# Nanobody recognition of a bacterial Acb2/Tad1 hairpin domain-containing protein

Target, an Acb2/Tad1 hairpin domain-containing protein: MSERKTEGSVCCESRPETEGEYRVGVSFNPGGNADVDLIKRMAANLIDAVGAAGKDHRCTAIAQTAFEEGAMWAVKSVTKPKRH

Starting nanobody (both chains are numbered sequentially): QVQLVESGGGSVQAGGSLRLSCAASGQTLLIQAVGWFRQAPGKEREGVAALRPLTGKTYYADSVKGRFTVSLDNAKNTVYLQMNSLKPEDTALYYCAAGISYGPLTLRPNYYDYWGQGTQVTVSA

Structure prediction before any mutation:
């Protein structure tokens, strides 16, 4: 959770959302599950790290897609309801 | 969620030294950058120093280079700001901040997501 410090501060504009943050939807967590927040943050950072360090566009795109897909499955896993 | 608590502030005469501490707790593995910021009365908050915990890389504002050193104690989840050769113009409320997004190491406040409450440093002539 990102926390704004003071109500009277006119410090700075919000920074732009990164590609990784956009792709995994870091802010979307209607259930408030802390593991979802953690997984999405780590996946977003991986997507962004590969985007910054990658030397081959094809390899970068494949890696980023795999991280995004892994995040989707991981979120499904940690939010899986108990069997009825 | 990341919580930050600063300590070590106080009053000192010009030329003196102080060491500030920033103890981090919560989801500290998410932290990509720790920054020290300061705000003097009537002035805007400015970046002082930053550290990337994973690599130990540091970055300093020109006004503090050679006088201030930021360091990390991983075992304690604590970042330090060693302030030497203090000047009256260093008087300010000092904040520790943590950023959880991947990106370049920066002194821009809007890249930091969690903030401590601050610790006062007063340097008398």
């Amino acid at each position: 959770m990102s926390e704004r410090k003071t109500e009277g501060s006119v410090c700075c504009e919000s920074r732009p959302e990164t590609e990784g943050e956009y792709r995994v939807g870091v802010s979307f967590n209607p259930g408030g599950n802390a593991d979802v927040d953690l997984i999405k943050r780590m996946a977003a950072n991986l997507i962004d790290a590969v985007g910054a360090a990658g030397k081959d566009h094809r390899c970068t795109a494949i890696a980023q897609t795999a991280f995004e897909e892994g995040a989707m499955w991981a979120v499904k896993s940690v939010t899986k309801p108990k069997r009825h | 969620q990341v919580q930050l608590v600063e300590s070590g502030g106080g009053s000192v005469q010009a030329g003196g030294s102080l060491r500030l501490s920033c103890a981090a707790s919560g989801q500290t593995l998410l932290i990509q950058a720790v920054g020290w910021f300061r705000q003097a009365p009537g002035k805007e908050r400015e970046g002082v120093a930053a550290l990337r915990p994973l690599t130990g890389k540091t970055y300093y504002a020109d006004s503090v280079k050679g006088r201030f050193t930021v360091s990390l104690d991983n075992a304690k989840n604590t970042v330090y700001l060693q302030m030497n050769s203090l000047k009256p113009e260093d008087t300010a409320l000092y904040y520790c901040a943590a950023g959880i997004s991947y990106g370049p190491l920066t002194l821009r406040p809007n890249y930091y997501d969690y903030w401590g409450q601050g610790t006062q440093v007063t340097v008398s002539a």

All structures and binding outcomes here come from computation, not experiment.

## 1. Positions 100, 101 and 113

The first variant changes the nanobody's CDR3 loop: Ile100 to Met, Ser101 to Glu and Asp113 to Leu. Ile100 lies against the target's Arg41, Ser101 hydrogen-bonds to its Arg15, Glu21 and Arg41, and Asp113 grazes Arg15.

The predicted effect is strongly negative, so the starting design remains the current lead. No reliable binding arrangement emerges, leaving the cause open, though Glu101 could repel the target's Glu21.

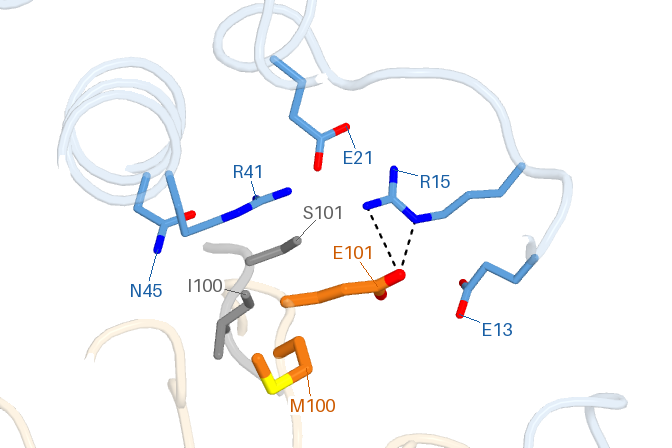
Ser101 to Glu and Ile100 to Met near target Arg15, Glu21, Arg41 and Asn45, with old side chains gray, new ones orange and target residues blue. Throughout, dashed lines are the polar contacts of just the one model drawn; the text counts only contacts that most of the models share.

## 2. Position 111

The edit is Tyr111 to Trp, in CDR3, where the tyrosine rests on Arg15 in a target loop.

It is predicted to be helpful and is carried forward. Trp111 keeps that contact and extends to the target's Pro16 and Thr18. The larger ring probably covers more of the loop, outweighing the loss of Ser101's hydrogen bond to Arg15.

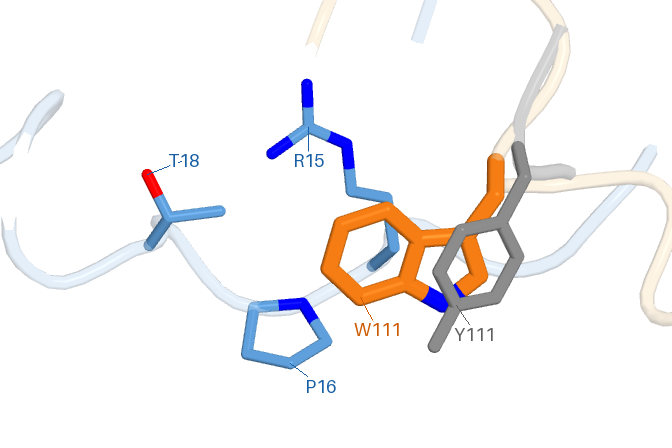
Tyr111 to Trp beside target Arg15, Pro16 and Thr18.

## 3. Positions 29, 100 and 103

This variant combines Leu29 to Phe in CDR1 with Ile100 to Phe and Gly103 to Ile. Leu29 has no stable partner, Ile100 touches the target's Arg41 and hydrogen-bonds through its backbone to Asn45, and Gly103 brushes target Thr18.

The predicted effect is positive, making this the current lead. Phe29 reaches the target's Leu38, Phe100 adds a backbone bond to Arg41, and Ile103 stays peripheral. Nanobody Leu30 now meets Arg41, Ser101 regains Arg15, and Asp113 forms a salt bridge with Arg15, although Gln32's packing and Tyr102's backbone bond with target Asn45 disappear. Better nonpolar coverage may contribute, but no edit can take sole credit.

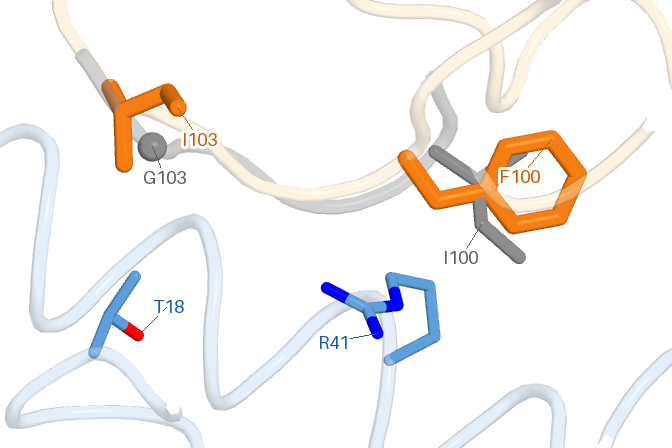
Ile100 to Phe and Gly103 to Ile with target Arg41 and Thr18.

## 4. Positions 102, 113 and 114

Next come Tyr102 to Arg, Asp113 to Glu and Tyr114 to Trp, all in CDR3. Tyr102 covers the target's helical Asn45, Asp48 and Ala49, Asp113 pairs with its Arg15, and Tyr114 touches its Arg4.

The combination is predicted to be very harmful and is discarded. The model finds no dependable placement for the nanobody, so contacts cannot explain the result.

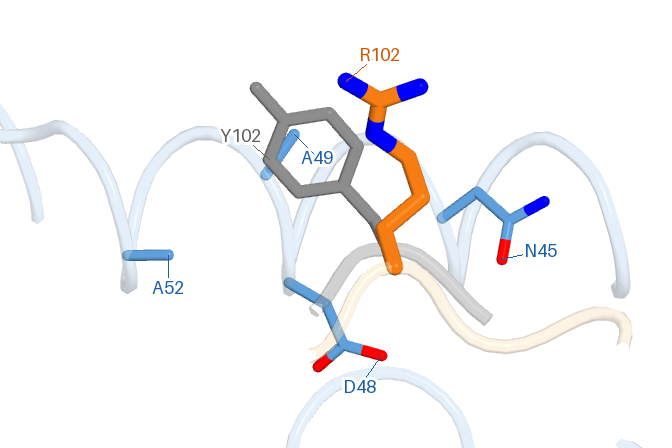
Tyr102 to Arg near target Asn45, Asp48, Ala49 and Ala52.

## 5. Positions 109, 110 and 114

The CDR3 edits are Pro109 to Lys, Asn110 to Val and Tyr114 to Val. Pro109 makes no lasting contact, Asn110 skims the target's Ser14, Arg15 and Pro16, and Tyr114 lies against its Arg4.

Together they are predicted to be helpful, and the current lead takes all three. The nanobody repositions, with Val110 against the target's Arg15 and Pro16, while neither Lys109 nor Val114 engages steadily. Valine plausibly suits the proline ring and the hydrocarbon stem of arginine, though its contribution is not isolated.

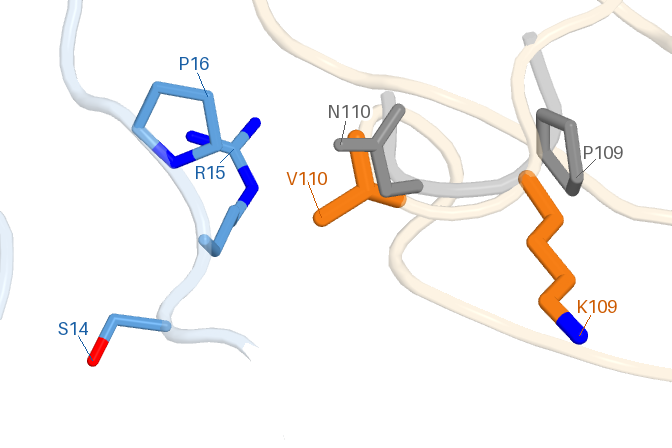
Asn110 to Val and Pro109 to Lys with target Ser14, Arg15 and Pro16.

## 6. Positions 29, 30 and 113

This variant makes Phe29 to Pro, Leu30 to Phe and Asp113 to Gly. Both CDR1 residues touch the target's Leu38, Leu30 also meets its Arg41, and Asp113 bridges to its Arg15.

The predicted effect is sharply negative; the current lead stands. In a shifted complex, Pro29 and Gly113 lose their partners, and Phe30 trades target Arg41 for Met42. The new contact apparently cannot replace the lost packing and charge pairing.

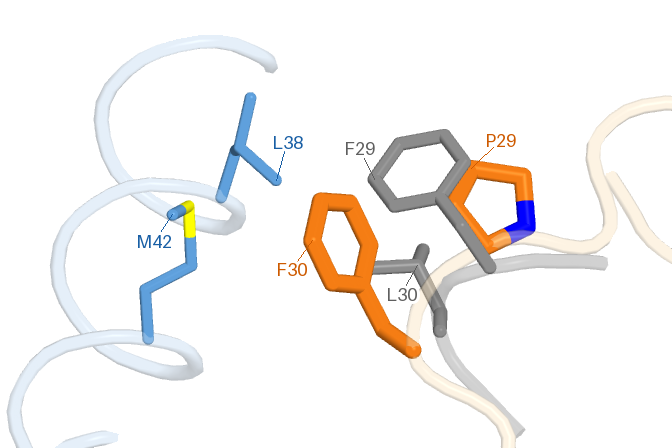
Leu30 to Phe and Phe29 to Pro at target Leu38 and Met42, with the old binder overlaid on the new pose.

## 7. Positions 30, 101 and 111

Here the edits are Leu30 to Gly, Ser101 to Val and Trp111 to Ala. Leu30 contacts the target's Leu38 and Arg41, Ser101 bonds to its Arg15 and Glu21, and Trp111 spans its Arg15, Pro16 and Thr18.

The set is predicted to be highly harmful and is dropped. Gly30 disengages, Ala111 only grazes Arg15, and Val101 touches Arg15 and Arg41 without hydrogen bonding. As the nanobody moves, Phe29 loses Leu38 and Phe100 loses Arg41. Weakening several anchors at once is the likely cause.

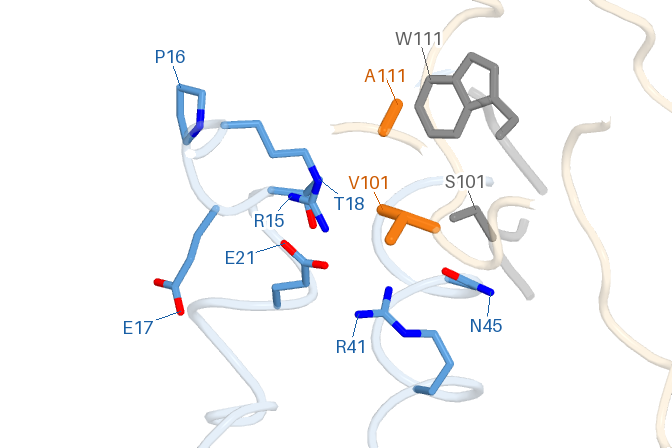
Ser101 to Val and Trp111 to Ala among target Arg15, Pro16, Thr18, Glu21 and Arg41.

## 8. Position 110

The sole edit is Val110 to Tyr, replacing a side chain seated on the target's Arg15 and Pro16.

The predicted effect is negative, and valine stays. Tyr110 retains Arg15 and adds a backbone hydrogen bond to it, but loses Pro16. A compact side chain seems to fit this loop better than a long aromatic one.

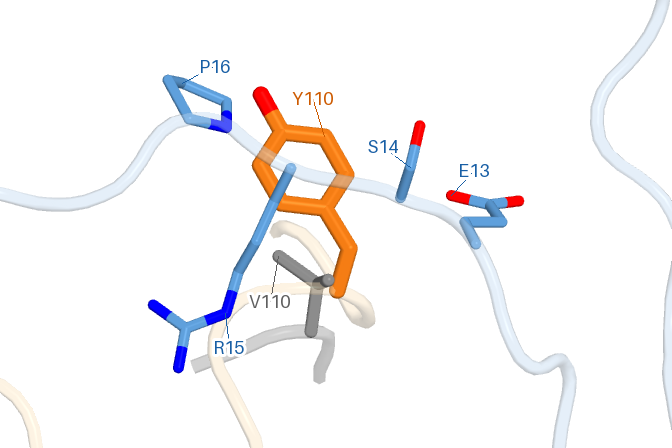
Val110 to Tyr beside target Ser14, Arg15 and Pro16.

## 9. Positions 30, 32 and 111

Leu30 to Gly and Gln32 to Met in CDR1 accompany Trp111 to Tyr. Leu30 sits on the target's Leu38 and Arg41, Gln32 brushes its Asn45, and Trp111 covers its Arg15, Pro16 and Thr18.

This is predicted to be very harmful, leaving the current lead unchanged. The nanobody shifts: Gly30 loses contact, Met32 remains marginal, Tyr111 holds only Arg15, and Val110 leaves Pro16. Reduced coverage probably matters, consistent with tryptophan's advantage in variant 2.

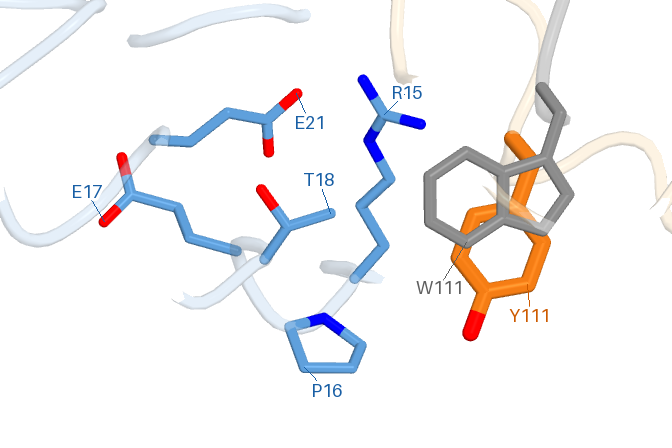
Trp111 to Tyr beside target Arg15, Pro16 and Thr18.

## 10. Positions 101, 102 and 103

Adjacent residues change: Ser101 to Arg, Tyr102 to Ala and Ile103 to Val. Ser101 bonds to the target's Arg15 and Glu21, Tyr102 covers its Asn45, Asp48 and Ala49, and Ile103 skims its Thr18.

A large negative effect is predicted, and the edits are set aside. Arg101 forms a salt bridge with Glu21 but lies near the positive Arg15 and Arg41. Ala102 keeps only Asn45, Val103 remains peripheral, and Phe100 and Val110 lose target Arg41 and Pro16, respectively. Repulsion and lost packing may outweigh the bridge.

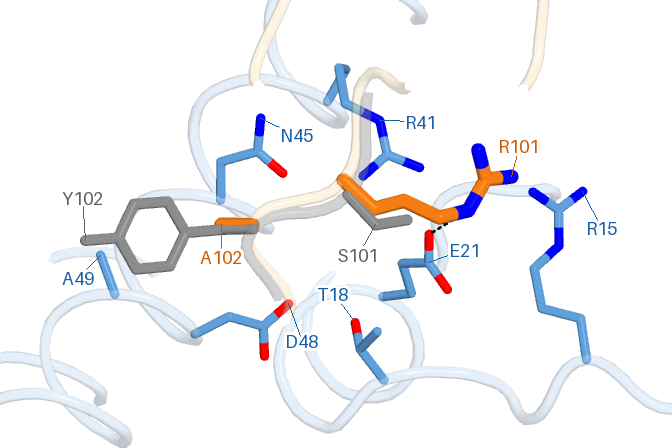
Ser101 to Arg and Tyr102 to Ala with target Arg15, Glu21, Arg41, Asn45, Asp48 and Ala49.

## 11. Positions 101, 102 and 110

The variant carries Ser101 to Gln, Tyr102 to His and Val110 to Asp. On the target, Ser101 bonds to Arg15 and Glu21, Tyr102 lies along Asn45, Asp48 and Ala49, and Val110 meets Arg15 and Pro16.

It is predicted to be strongly harmful and is not kept. In the altered arrangement, His102 preserves tyrosine's partners, but Gln101 and Asp110 merely rest against Arg15, and Asp113's salt bridge breaks. Lost polar pairing may be responsible; an acid near arginine does not guarantee a bridge.

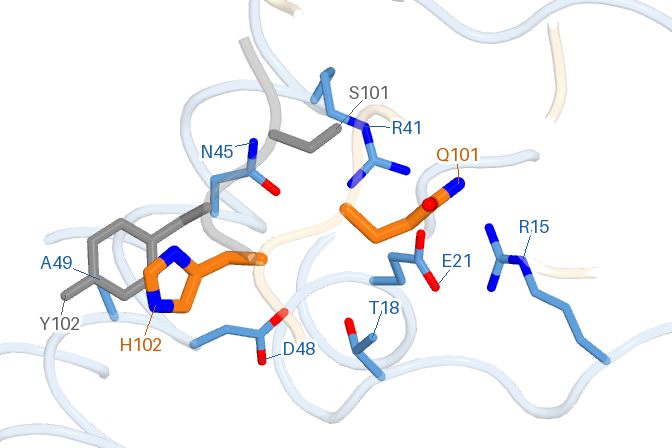
Tyr102 to His and Ser101 to Gln with target Arg15, Glu21, Asn45, Asp48 and Ala49.

## 12. Positions 101, 103 and 113

The edits are Ser101 to Gly, Ile103 to Phe and Asp113 to Asn. Ser101 and Asp113 both engage the target's Arg15, Ser101 also bonds to its Glu21, and Ile103 grazes its Thr18.

The current lead stays, as the predicted effect is strongly negative. The nanobody shifts, Gly101 makes only glancing contacts, and Phe103 and Asn113 have no steady partners. Phe100's bond to target Arg41 and Val110's contact with Pro16 also go. Removing both hydroxyl and charge probably loosens the hold on Arg15.

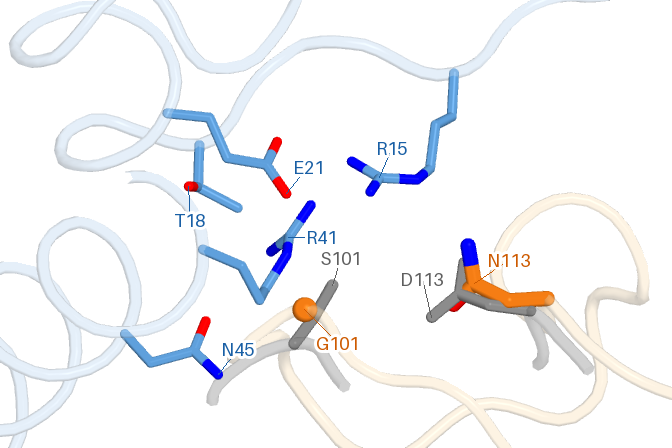
Ser101 to Gly and Asp113 to Asn near target Arg15, Glu21 and Arg41.

## 13. Positions 29, 101 and 102

This variant joins Phe29 to Thr, Ser101 to Thr and Tyr102 to Met. Their original target partners are, in turn, Leu38; Arg15 and Glu21; and Asn45, Asp48 and Ala49.

The edits are predicted to be very harmful and are abandoned. Thr101 keeps serine's bonds and adds one to target Arg41, while Met102 retains tyrosine's partners. However, Thr29 loses Leu38, Val110 leaves Pro16 and Asp113's bridge opens, which may account for the decline.

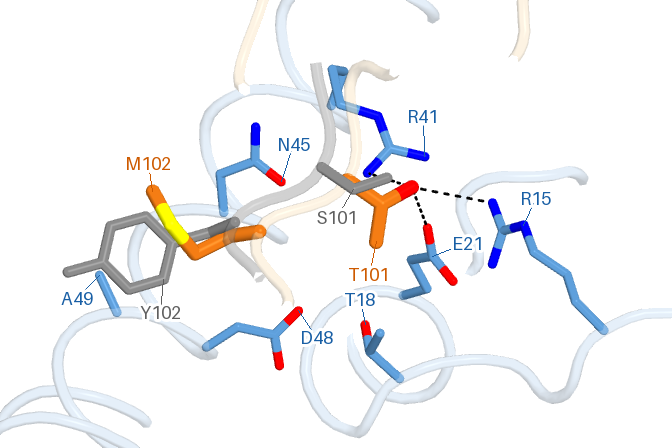
Tyr102 to Met and Ser101 to Thr with target Arg15, Glu21, Arg41, Asn45, Asp48 and Ala49.

## 14. Positions 30, 100 and 101

Leu30 to Tyr comes with Phe100 to Leu and Ser101 to Thr. Leu30 touches the target's Leu38 and Arg41, Phe100 engages its Arg41 and Asn45, and Ser101 bonds to its Arg15 and Glu21.

The predicted effect is large and negative, so none is retained. Tyr30 keeps leucine's partners, Thr101 again adds Arg41, and Gln32 and Tyr102 gain interactions with target Asn45. Yet Leu100 loses Arg41 and Val110 loses Pro16, suggesting that extra hydrogen bonds do not offset poorer packing here.

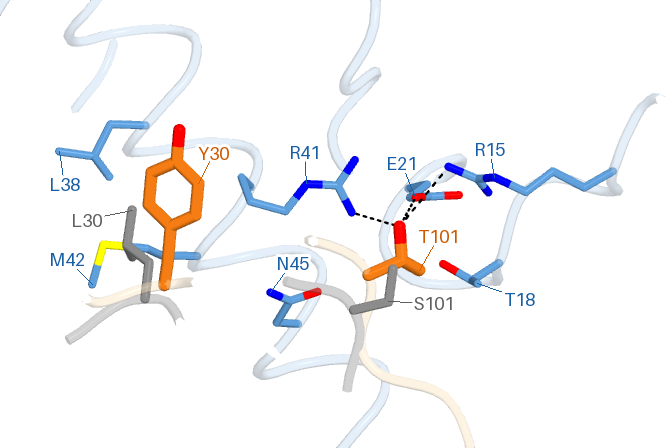
Ser101 to Thr and Leu30 to Tyr with target Arg15, Glu21, Leu38 and Arg41.

## 15. Positions 100, 102 and 113

The edits are Phe100 to Ile, Tyr102 to Phe and Asp113 to Pro. Phe100 lies on the target's Arg41, with backbone bonds to Arg41 and Asn45. Tyr102 covers target Asn45, Asp48 and Ala49, and Asp113 pairs with Arg15.

The variant is predicted to be harmful and does not replace the current lead. After a shift, Ile100 and Phe102 preserve the packing, and Ser101 gains a bond to Arg41. The likely costs are position 100's backbone bond to Arg41, the salt bridge and Val110's contact with target Pro16.

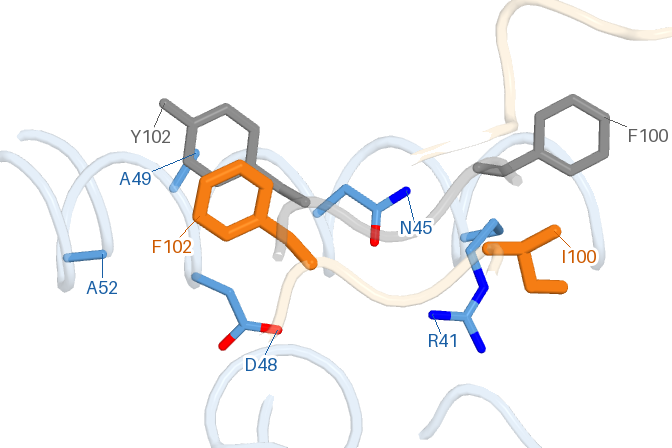
Tyr102 to Phe and Phe100 to Ile with target Arg41, Asn45, Asp48 and Ala49.

## 16. Positions 30, 102 and 113

This variant has Leu30 to Met, Tyr102 to His and Asp113 to Glu. The original residues contact, respectively, the target's Leu38 and Arg41; its Asn45, Asp48 and Ala49; and its Arg15.

The combination is predicted to be strongly harmful and is left behind. All three replacements keep those partners, salt bridge included, and His102 adds a backbone bond to Asn45. Val110 loses target Pro16, but the contacts hardly explain so large a decline.

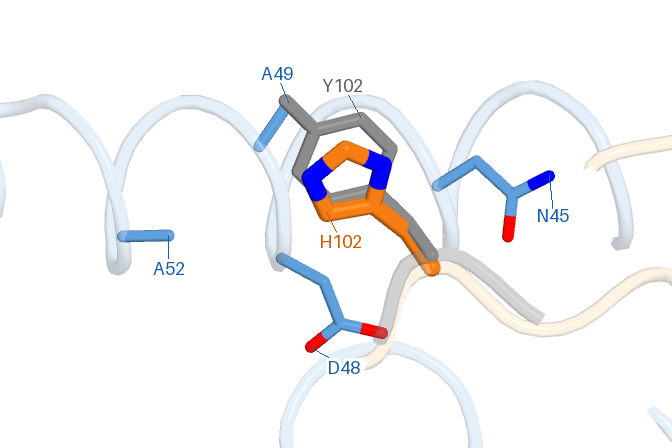
Tyr102 to His beside target Asn45, Asp48, Ala49 and Ala52.

## The resulting design

Variant 5 is the best overall, with a confidently modelled interface and far better predicted binding than the start. It carries Leu29 to Phe, Ile100 to Phe, Gly103 to Ile, Pro109 to Lys, Asn110 to Val, Tyr111 to Trp and Tyr114 to Val.

Final sequence: QVQLVESGGGSVQAGGSLRLSCAASGQTFLIQAVGWFRQAPGKEREGVAALRPLTGKTYYADSVKGRFTVSLDNAKNTVYLQMNSLKPEDTALYYCAAGFSYIPLTLRKVWYDVWGQGTQVTVSA

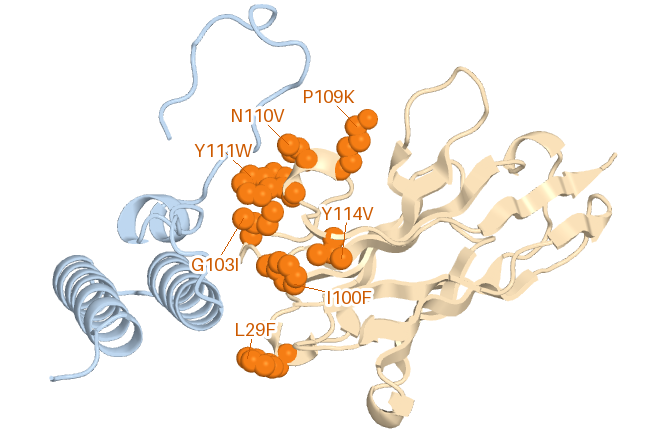
The final complex, with the target pale blue, the nanobody pale orange and side chains that differ from the start as orange spheres.

## What the target wants

On the target's helical surface, the predictions favor hydrophobic Phe29 and Leu30 over Leu38, Phe100 against Arg41, and Tyr102 along Asn45, Asp48 and Ala49. Between the target's Arg15 and Glu21, they favor a small, neutral hydrogen-bonding residue, Ser101. Threonine makes similar bonds but appears only in poorer combinations.

On the target's loop, the predictions favor compact Val110 against Arg15 and Pro16, broad Trp111 extending to Thr18, and acidic Asp113 paired with Arg15. Only the preferences at 110 and 111 are supported by single edits; the others are inferred from combinations.

The predictions argue against tyrosine at nanobody position 110, charge or bulk at 101, shrinking the anchors at 29, 30, 102 and 111, and removing the acid at 113. Contact with the target's Pro16 is worth preserving, since many poorer variants lose it even while gaining hydrogen bonds elsewhere.